# Pairing a minibinder with a strand of a DUF2712 protein

An exposed β-strand poses a double chemical problem: a partner must line up with its backbone hydrogen-bonding groups while accommodating both charged and greasy side chains. Here the strand belonged to a DUF2712 domain-containing protein from Lacticaseibacillus mingshuiensis, and the partner was a 63-residue minibinder. All structures and outcomes below came from computational prediction, and none was measured at the bench.

Target sequence: MIFGALFAGAIAIQEVATPVSAFTDYTIGVPATTKTAKPNSKDLNNPEMVSNPARSFAVCVLMTTEGSGKGTITTLWMEYQNATINTSYGANVKQSNEIEYQLRAHKNQGLIKGTWHNVTAENNNYSAKAFVAKGWWSADNSK

Starting binder: MIDLRVIIRQPDDIAEPPRGLVLDPALLPPDKDEQPVKVTVPLRDKNGELREATFNIILSRVD

The predicted pose of the binder on its target:
């Protein structure tokens, strides 16, 4: 392999053997939007408990049924299990040829420790057509 | 409390991307827009062998 001075001038390059996280799969049928509504849908089958609310909601979009070449944007957030109360800020995740993770802070950190949550998604595409999103998420990006 | 965007470039000889990296947000200094980081994790390659895989990732802020 070819090496160079990949991080010349970097102050703190950290090379860490990071453990493999036990992120949970999700599959969400993301609804179409209309002129008057931006509905959402959630994965009810893969809830997660928040153990450490000081850590972040973490999410990636691994694939969508629109494919990687369309620049599809999915907005994802956490809600209390079986409720419509948000427990994280939203992540606007763009699908591309590279994998994008986003970390977003929790809402109500003092009230969410030990509670169960769902991942919820809405359409943030220009075309606004329905699609299926799949990926990985963690309620608190810790293990 | 931590808002980050993480872009992962997968090596060609690794069968699957890393699942859920635990990253220290302090890796992105407050006066930088982007910070490249190398992360090494054990993953299976395309031959099914467990190897240490090094990923070049880019940290940036969520807009």
């Amino acid at each position: 392999m070819i090496f160079g001075a990949l991080f010349a001038g970097a102050i703190a390059i950290q090379e860490v053997a990071t453990p493999v996280s036990a992120f949970t799969d999700y599959t969400i049928g993301v609804p179409a939007t209309t002129k008057t509504a931006k509905p959402n849908s959630k994965d009810l089958n893969n809830p997660e408990m928040v153990s450490n609310p000081a850590r972040s909601f973490a999410v990636c979009v691994l694939m969508t049924t629109e494919g990687s070449g369309k620049g599809t944007i999915t907005t994802l957030w956490m809600e209390y299990q079986n409720a419509t109360i948000n427990t994280s800020y939203g992540a606007n995740v763009k699908q591309s040829n590279e994998i994008e993770y986003q970390l977003r802070a929790h809402k109500n950190q003092g009230l969410i420790k030990g509670t169960w949550h769902n991942v919820t998604a809405e359409n943030n595409n220009y075309s606004a057509k329905a699609f299926v999103a799949k990926g990985w998420w963690s309620a608190d990006n810790s293990k | 409390m931590i808002d980050l965007r993480v872009i992962i470039r997968q090596p060609d000889d690794i069968a699957e991307p890393p699942r859920g990296l635990v990253l220290d947000p302090a890796l992105l200094p407050p006066d930088k827009d982007e910070q490249p980081v190398k992360v090494t994790v054990p993953l299976r390659d395309k031959n099914g062998e467990l190897r240490e895989a090094t990923f070049n990732i880019i940290l940036s802020r969520v807009d």

In the starting model, binder L4, V6 and I8 paired their backbones with target L103, Y101 and I99. Binder D3, R5 and R9 formed salt bridges with target R104, E100 and E98, while the loop at binder positions 17–19 reached target Y101, W136 and D25. Every substitution was made in the binder, and each trial was built on and compared with the current lead, initially this starting design.

## The first strand and its surroundings

Trial 1 combined R5Q with P18L, and the modelled interaction got far weaker. Binder R5 had formed a salt bridge with target E100, and the backbone of P18 had hydrogen-bonded to target Y101. The variant had no reliable pose. Glutamine lacks the charge and leucine frees a constrained loop, so either could have been responsible.

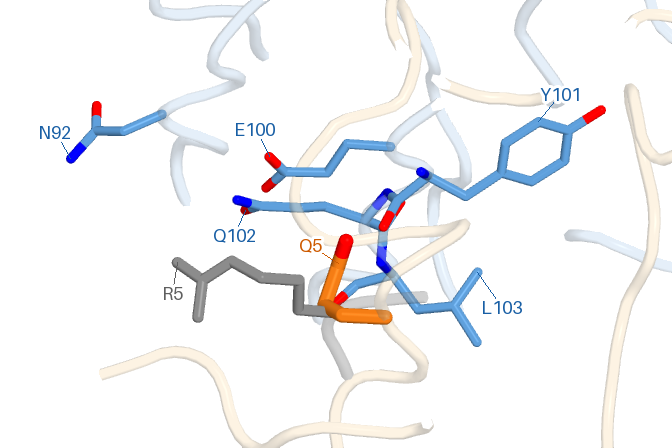
R5Q overlaid on the earlier pose near target E100 and Q102, with the old side chain gray, the new one orange and target residues blue. These views use one predicted model apiece and draw its polar contacts as dashes; the text counts only contacts that most of the models share.

Trial 2, D3Q with K38I, underperformed in silico. Binder D3 had paired with target R104 and hydrogen-bonded to the backbone of target A105, whereas K38, in the third strand, only grazed the target. No dependable placement emerged. Losing the carboxylate seemed the likelier cause, though it was not isolated.

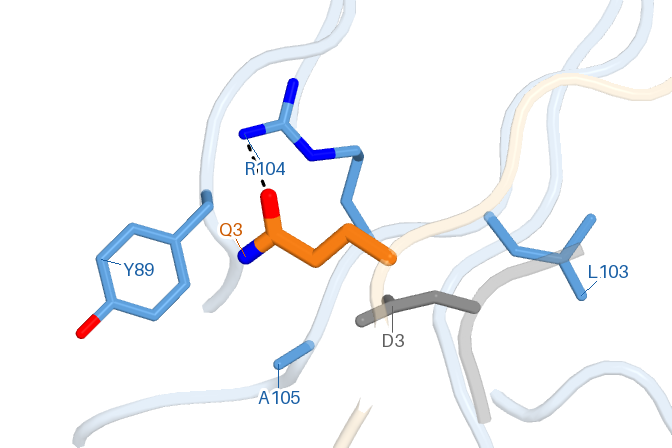
D3Q beside target R104 and A105.

In trial 3, E49K and A53P left the modelled interaction about as strong as before. Both sat in the binder's fourth strand and made no lasting target contact in either form. The pose moved, but the lead was kept.

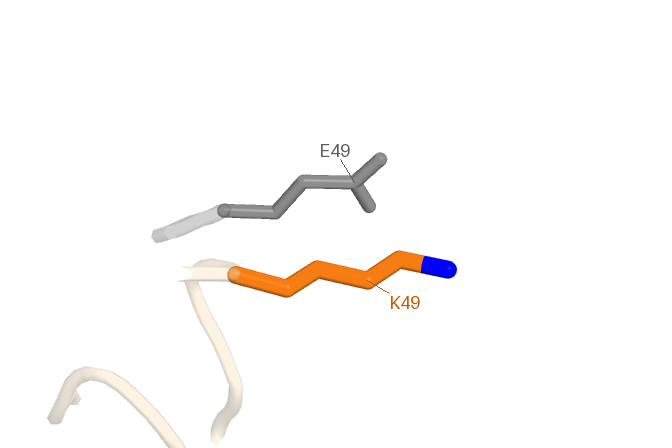
E49K, with no target residue close enough to draw.

Trial 4 brought together D3G, V6P, Q10L and G20D, and the modelled interface deteriorated sharply. The binder could no longer be placed with confidence. Glycine removed the charge facing target R104, and proline lacks the amide hydrogen that V6 could offer target Y101. Binder Q10 and G20 had made little or no contact, but neither substitution could be cleared.

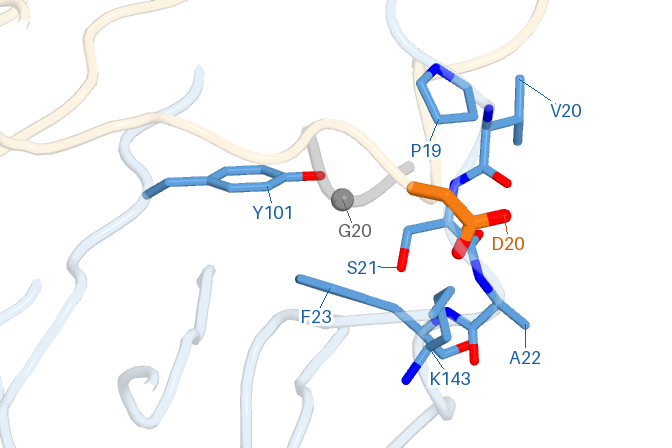
G20D overlaid on the earlier pose near target P19, F23 and Y101.

L4S and R5K, in trial 5, were predicted to weaken binding. Binder L4 had lain against target L103, next to the bridge from R5 to target E100, and the variant's pose was uncertain. Serine offers less hydrophobic surface and favors strands less, while lysine keeps the charge but changes its geometry. Their effects could not be separated.

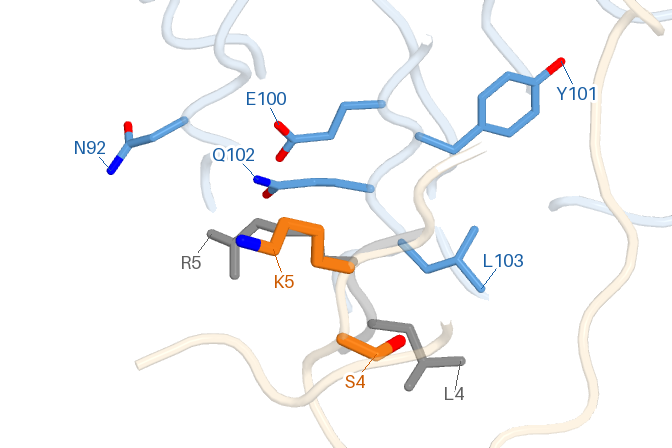
L4S and R5K overlaid on the earlier pose beside target E100 and L103.

## The loop between the first two strands

Trial 6 paired R9K with L21I and outperformed the lead in silico. Binder K9 kept the salt bridge to target E98 and also packed against it. I21, in the second strand, brushed the target only lightly, as leucine had, while binder V37 and K38 gained contacts with target Q14. Isoleucine's preference for strands may have helped, but neither substitution was tested alone. Both were carried forward.

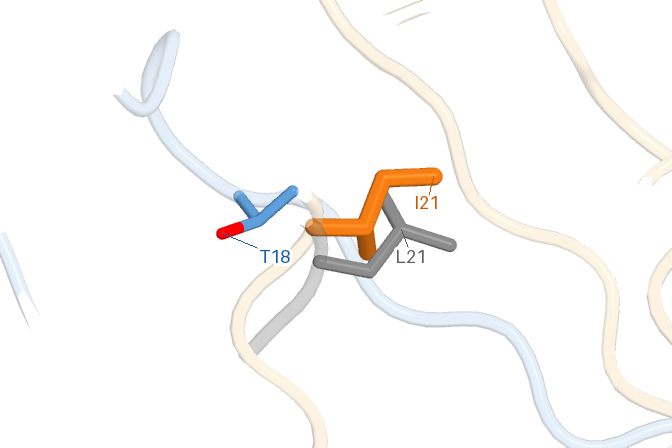
L21I near target T18.

With R19L in trial 7, the modelled interaction got weaker. Arginine had bridged to target D25, hydrogen-bonded to the backbone of target F23 and rested on target W136. Leucine packed against both aromatic rings but could make neither polar bond. As the pose shifted, binder K9 lost its salt bridge, and P18 and G20 lost their bonds to target Y101. Arginine's polar tip apparently helped hold the loop in place.

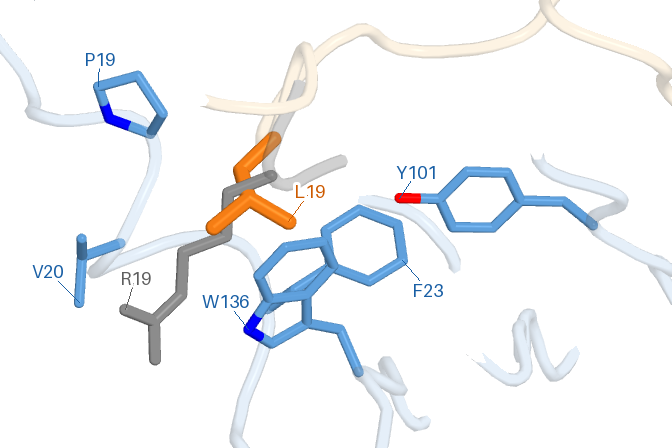
R19L near target F23 and W136, with the old binder overlaid on the new pose.

## The third strand and the periphery

Trial 8 made the single substitution V41A, and the modelled interface improved. Valine, in the binder's third strand, had just grazed target T18, and alanine made no steady contact. The binder resettled, giving up its contacts with target Q14, while I8 gained packing on target I99 and I21 a backbone hydrogen bond to target N141. The smaller side chain may have allowed a better seating. This variant became the current lead.

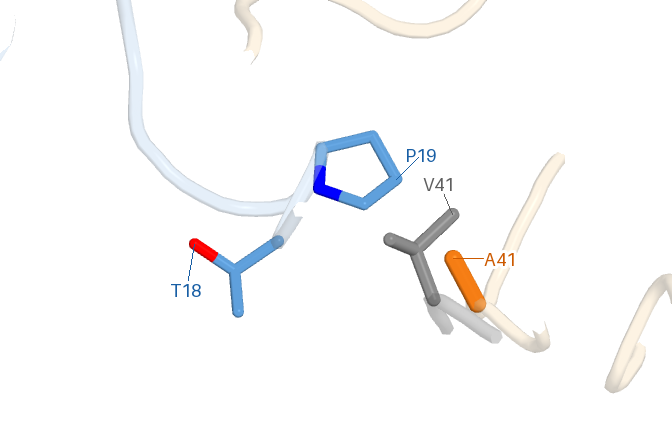
V41A near target T18 and P19.

Next door, P42V in trial 9 was predicted to weaken binding greatly. Neither residue held a target contact. The pose changed, but the contacts did not explain the loss.

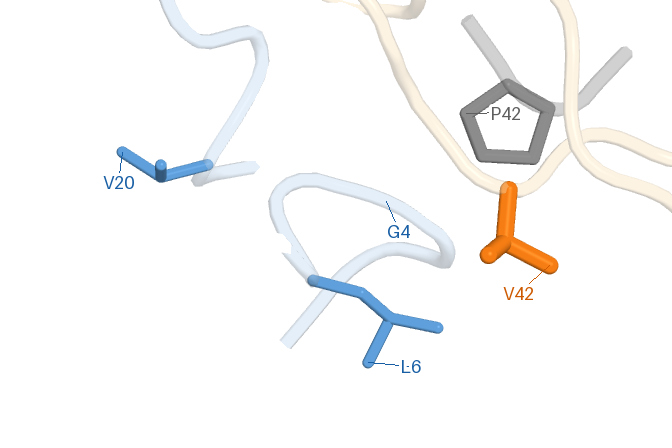
P42V near target G4, L6 and V20.

Q10I underperformed in silico in trial 10. This loop position had no stable target partner before or after, yet the pose shifted and binder I8 lost its packing on target I99. The effect was presumably indirect.

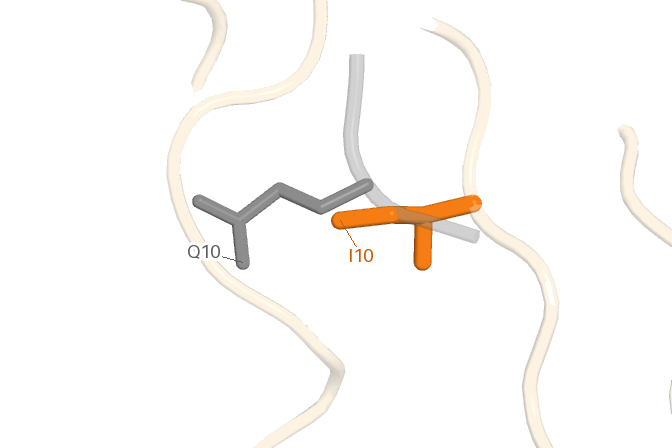
Q10I, with no target residue within drawing range.

## The turn near Y101 and the adjoining strands

In trial 11, K9F and G20I made the modelled interaction much weaker. In the lead, binder K9 bridged to target E98 and the backbone of G20 hydrogen-bonded to target Y101. The variant found no convincing pose. Phenylalanine cannot pair with a carboxylate as lysine does, and isoleucine resists backbone angles open to glycine, so both were plausible causes.

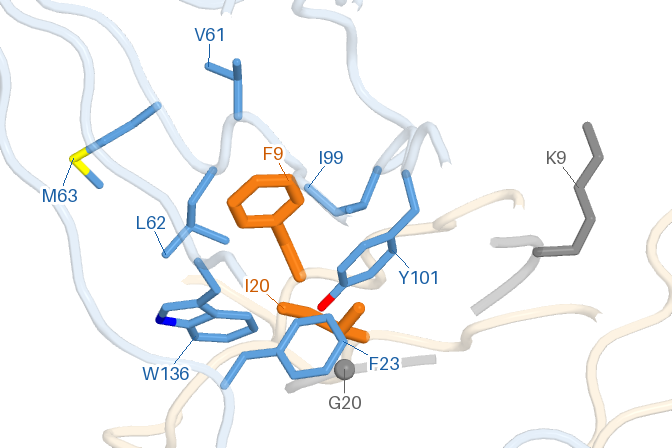
K9F and G20I overlaid on the earlier pose among target F23, I99, Y101 and W136.

Trial 12 carried I2V, L4I, G20A and D24L, and fell far below the lead in silico. Binder V2 packed on target S56 and A105 but lost the hydrogen bond to S56. I4 kept its backbone pairing with target L103 without the packing. A20 touched target A10 and F23 instead of bonding to Y101, position 24 stayed unengaged, and binder I8 slipped off target I99. The new nonpolar contacts seemingly did not offset these losses.

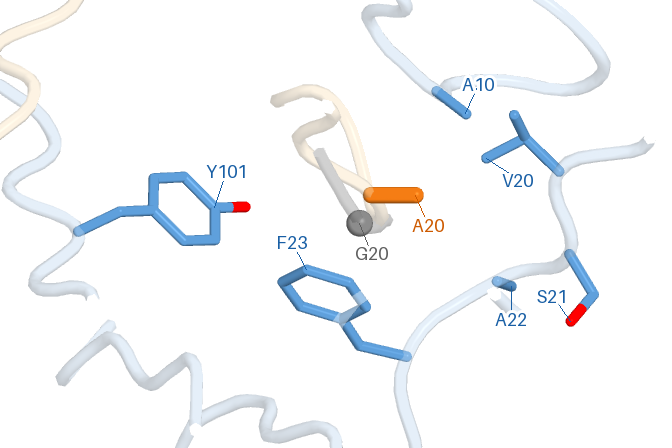
G20A near target A10, F23 and Y101.

The modelled interface deteriorated severely with L4F, R5H, V6L and G20W in trial 13. The pose became unreliable. Three consecutive residues facing target L103, E100 and Y101 had changed, with histidine a poor stand-in for arginine's charge, and tryptophan had added bulk to the loop. No single cause could be assigned.

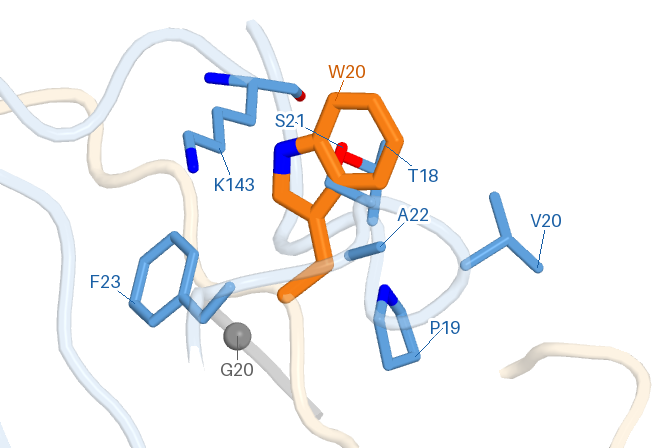
G20W overlaid on the earlier pose near target P19, V20 and F23.

Trial 14 introduced K9L, P17Y, L23I and L43F, together predicted to weaken binding substantially. Binder L9 lost the bridge to target E98. Proline 17 had nestled against target L62, I99 and W136; tyrosine kept only I99 and added a hydrogen bond to the backbone of target N97. Binder I23 made only glancing contacts, F43 none that lasted, and I21 lost its bond to target N141. Compact proline probably suited that hydrophobic patch better, though it was not tested separately.

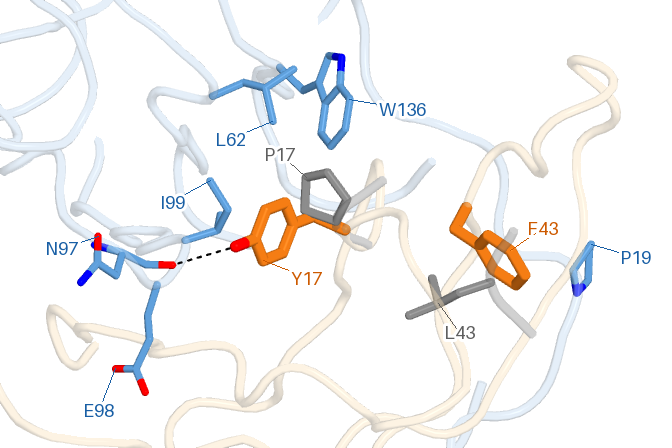
P17Y and L43F, with target L62, N97, I99 and W136.

I21Y alone, in trial 15, underperformed by a wide margin in silico. Isoleucine had packed on target Y101 and hydrogen-bonded through its backbone to target N141. Tyrosine merely skimmed the surface, and in the shifted pose binder I2 lost its bond to target S56. The ring was probably too large for this spot.

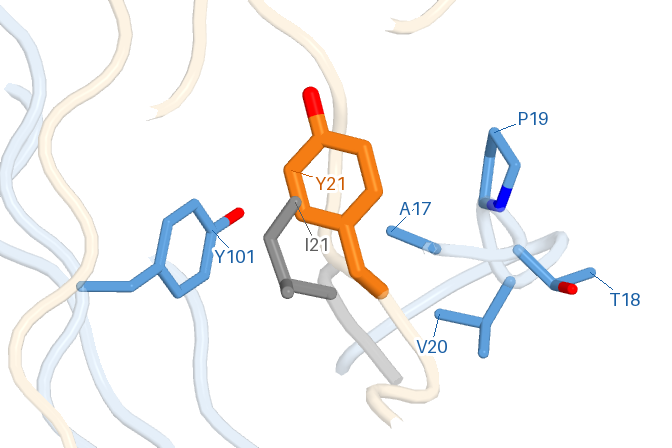
I21Y near target T18, P19 and Y101.

## The outer strands and the N-terminal segment

Trial 16 joined K38W to P42V, and the modelled interaction weakened drastically. Binder K38 had only brushed target V16, and P42 had no steady partner. No trustworthy pose remained. P42V had been costly alone in this lead, so the part played by tryptophan was unclear.

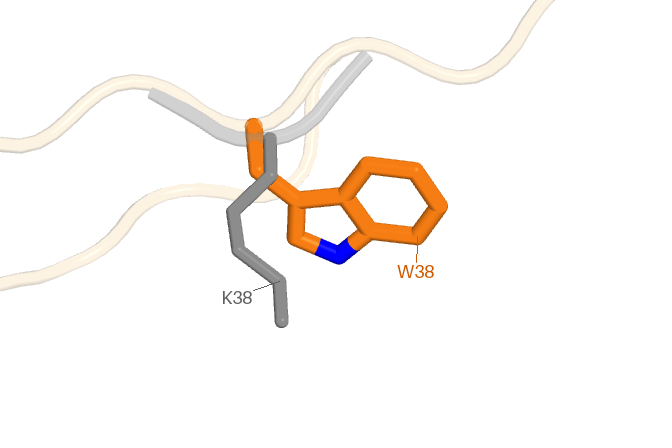
K38W overlaid on the earlier pose, with no target residue near enough to show.

D3N, L4M, G20T and A41S made up trial 17, in which the modelled interface deteriorated greatly. Binder N3 still lay against target R104 but lost the salt bridge and the bond to target A105, while M4 preserved leucine's contacts. T20 traded target Y101 for the backbone of Q14, and S41 bonded to the backbone of target I13. In the altered pose, binder L23 gained contacts as I2, I8 and I21 lost theirs. Extra hydrogen bonds apparently could not replace the original arrangement.

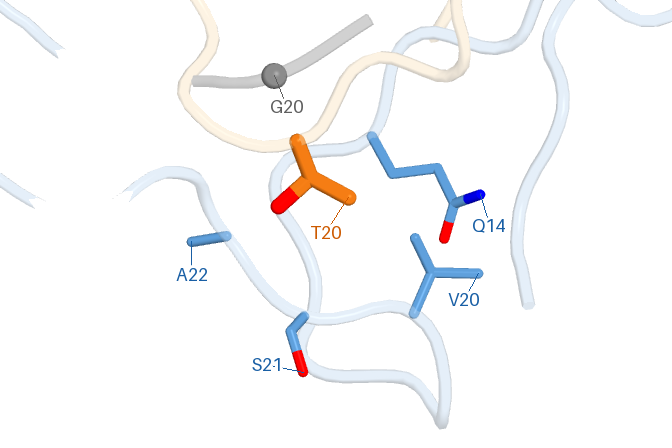
G20T near target Q14 and V20, with the old binder overlaid on the new pose.

L4T, in trial 18, performed on a par with the lead in silico. Threonine lost the packing on target L103 but kept the backbone pairing. The pose adjusted: binder D3 also paired with L103, M1 took over the bond to target S56 from I2, and P18 touched target F7. Backbone pairing thus seemed to matter more here than leucine's bulk. The lead stayed unchanged.

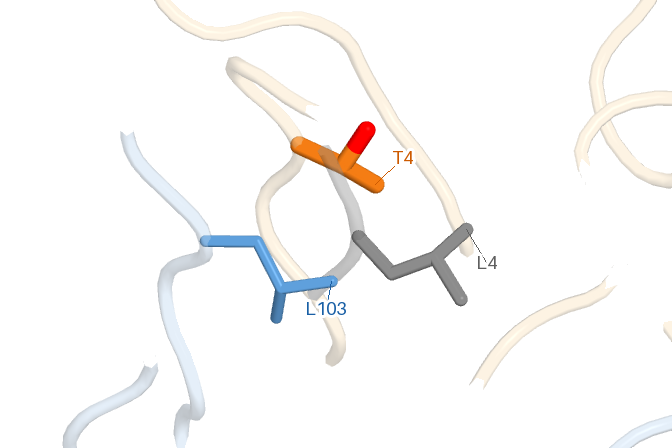
L4T beside target L103.

Trial 19 combined P25Q, P42V, E49K and L50F, and was predicted to strengthen binding. None of these loop and outer-strand positions held a target contact before or after, but the pose shifted and binder M1 gained a backbone hydrogen bond with target A54. The contacts did not reveal which substitution helped. P42V had been harmful alone, so its effect probably depended on context. All four were kept.

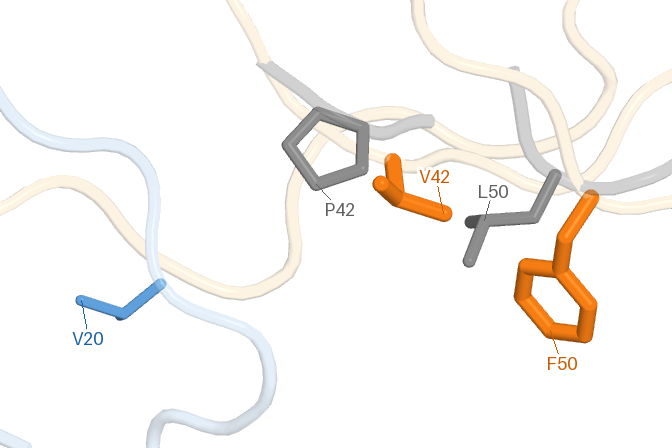
P42V and L50F, with target V20.

## The whole interface

The trial 19 variant was the best overall, carrying R9K, L21I, P25Q, V41A, P42V, E49K and L50F. It far outperformed the start in silico, with a confidently predicted interface.

Final binder: MIDLRVIIKQPDDIAEPPRGIVLDQALLPPDKDEQPVKVTAVLRDKNGKFREATFNIILSRVD

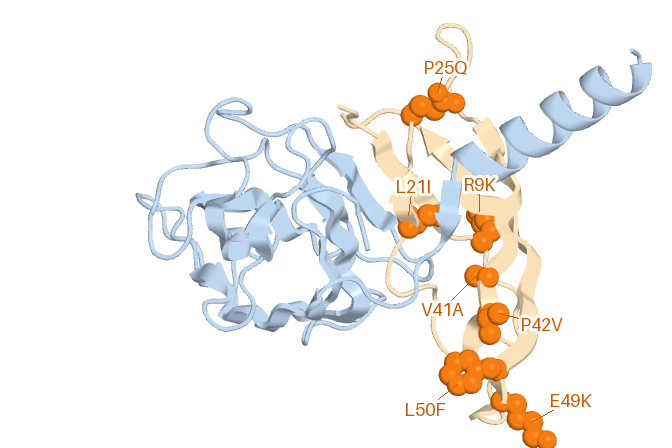
The final complex, with the target pale blue, the binder pale orange and side chains that differ from the start as orange spheres.

## What this target wants from a binder

The predictions favored a strand pairing with target L103, Y101 and I99 through binder positions 4, 6 and 8. Valine and isoleucine supplied packing at 6 and 8, while position 4 accepted leucine or threonine. Complementary charges accompanied the strand: aspartate at 3 for target R104, arginine at 5 for E100, and lysine or arginine at 9 for E98.

In the loop, the models favored proline at 17 against the target's hydrophobic patch, arginine at 19 for target D25 and W136, and the backbones of P18 and G20 bonded to target Y101. Isoleucine suited position 21, and alanine was preferred to valine at 41. In the final model, binder positions 21–23, 39 and 41 also covered the target stretch from A17 to V20, and binder D24 bridged to target R55.

The predictions argued against leucine at 19, tyrosine at 21 and isoleucine at 10. Every variant that removed a bridging charge or replaced G20 also fared worse, although most carried several substitutions. Positions without target contacts still moved the predicted outcome in both directions, so they needed evaluating in the context of the whole binder.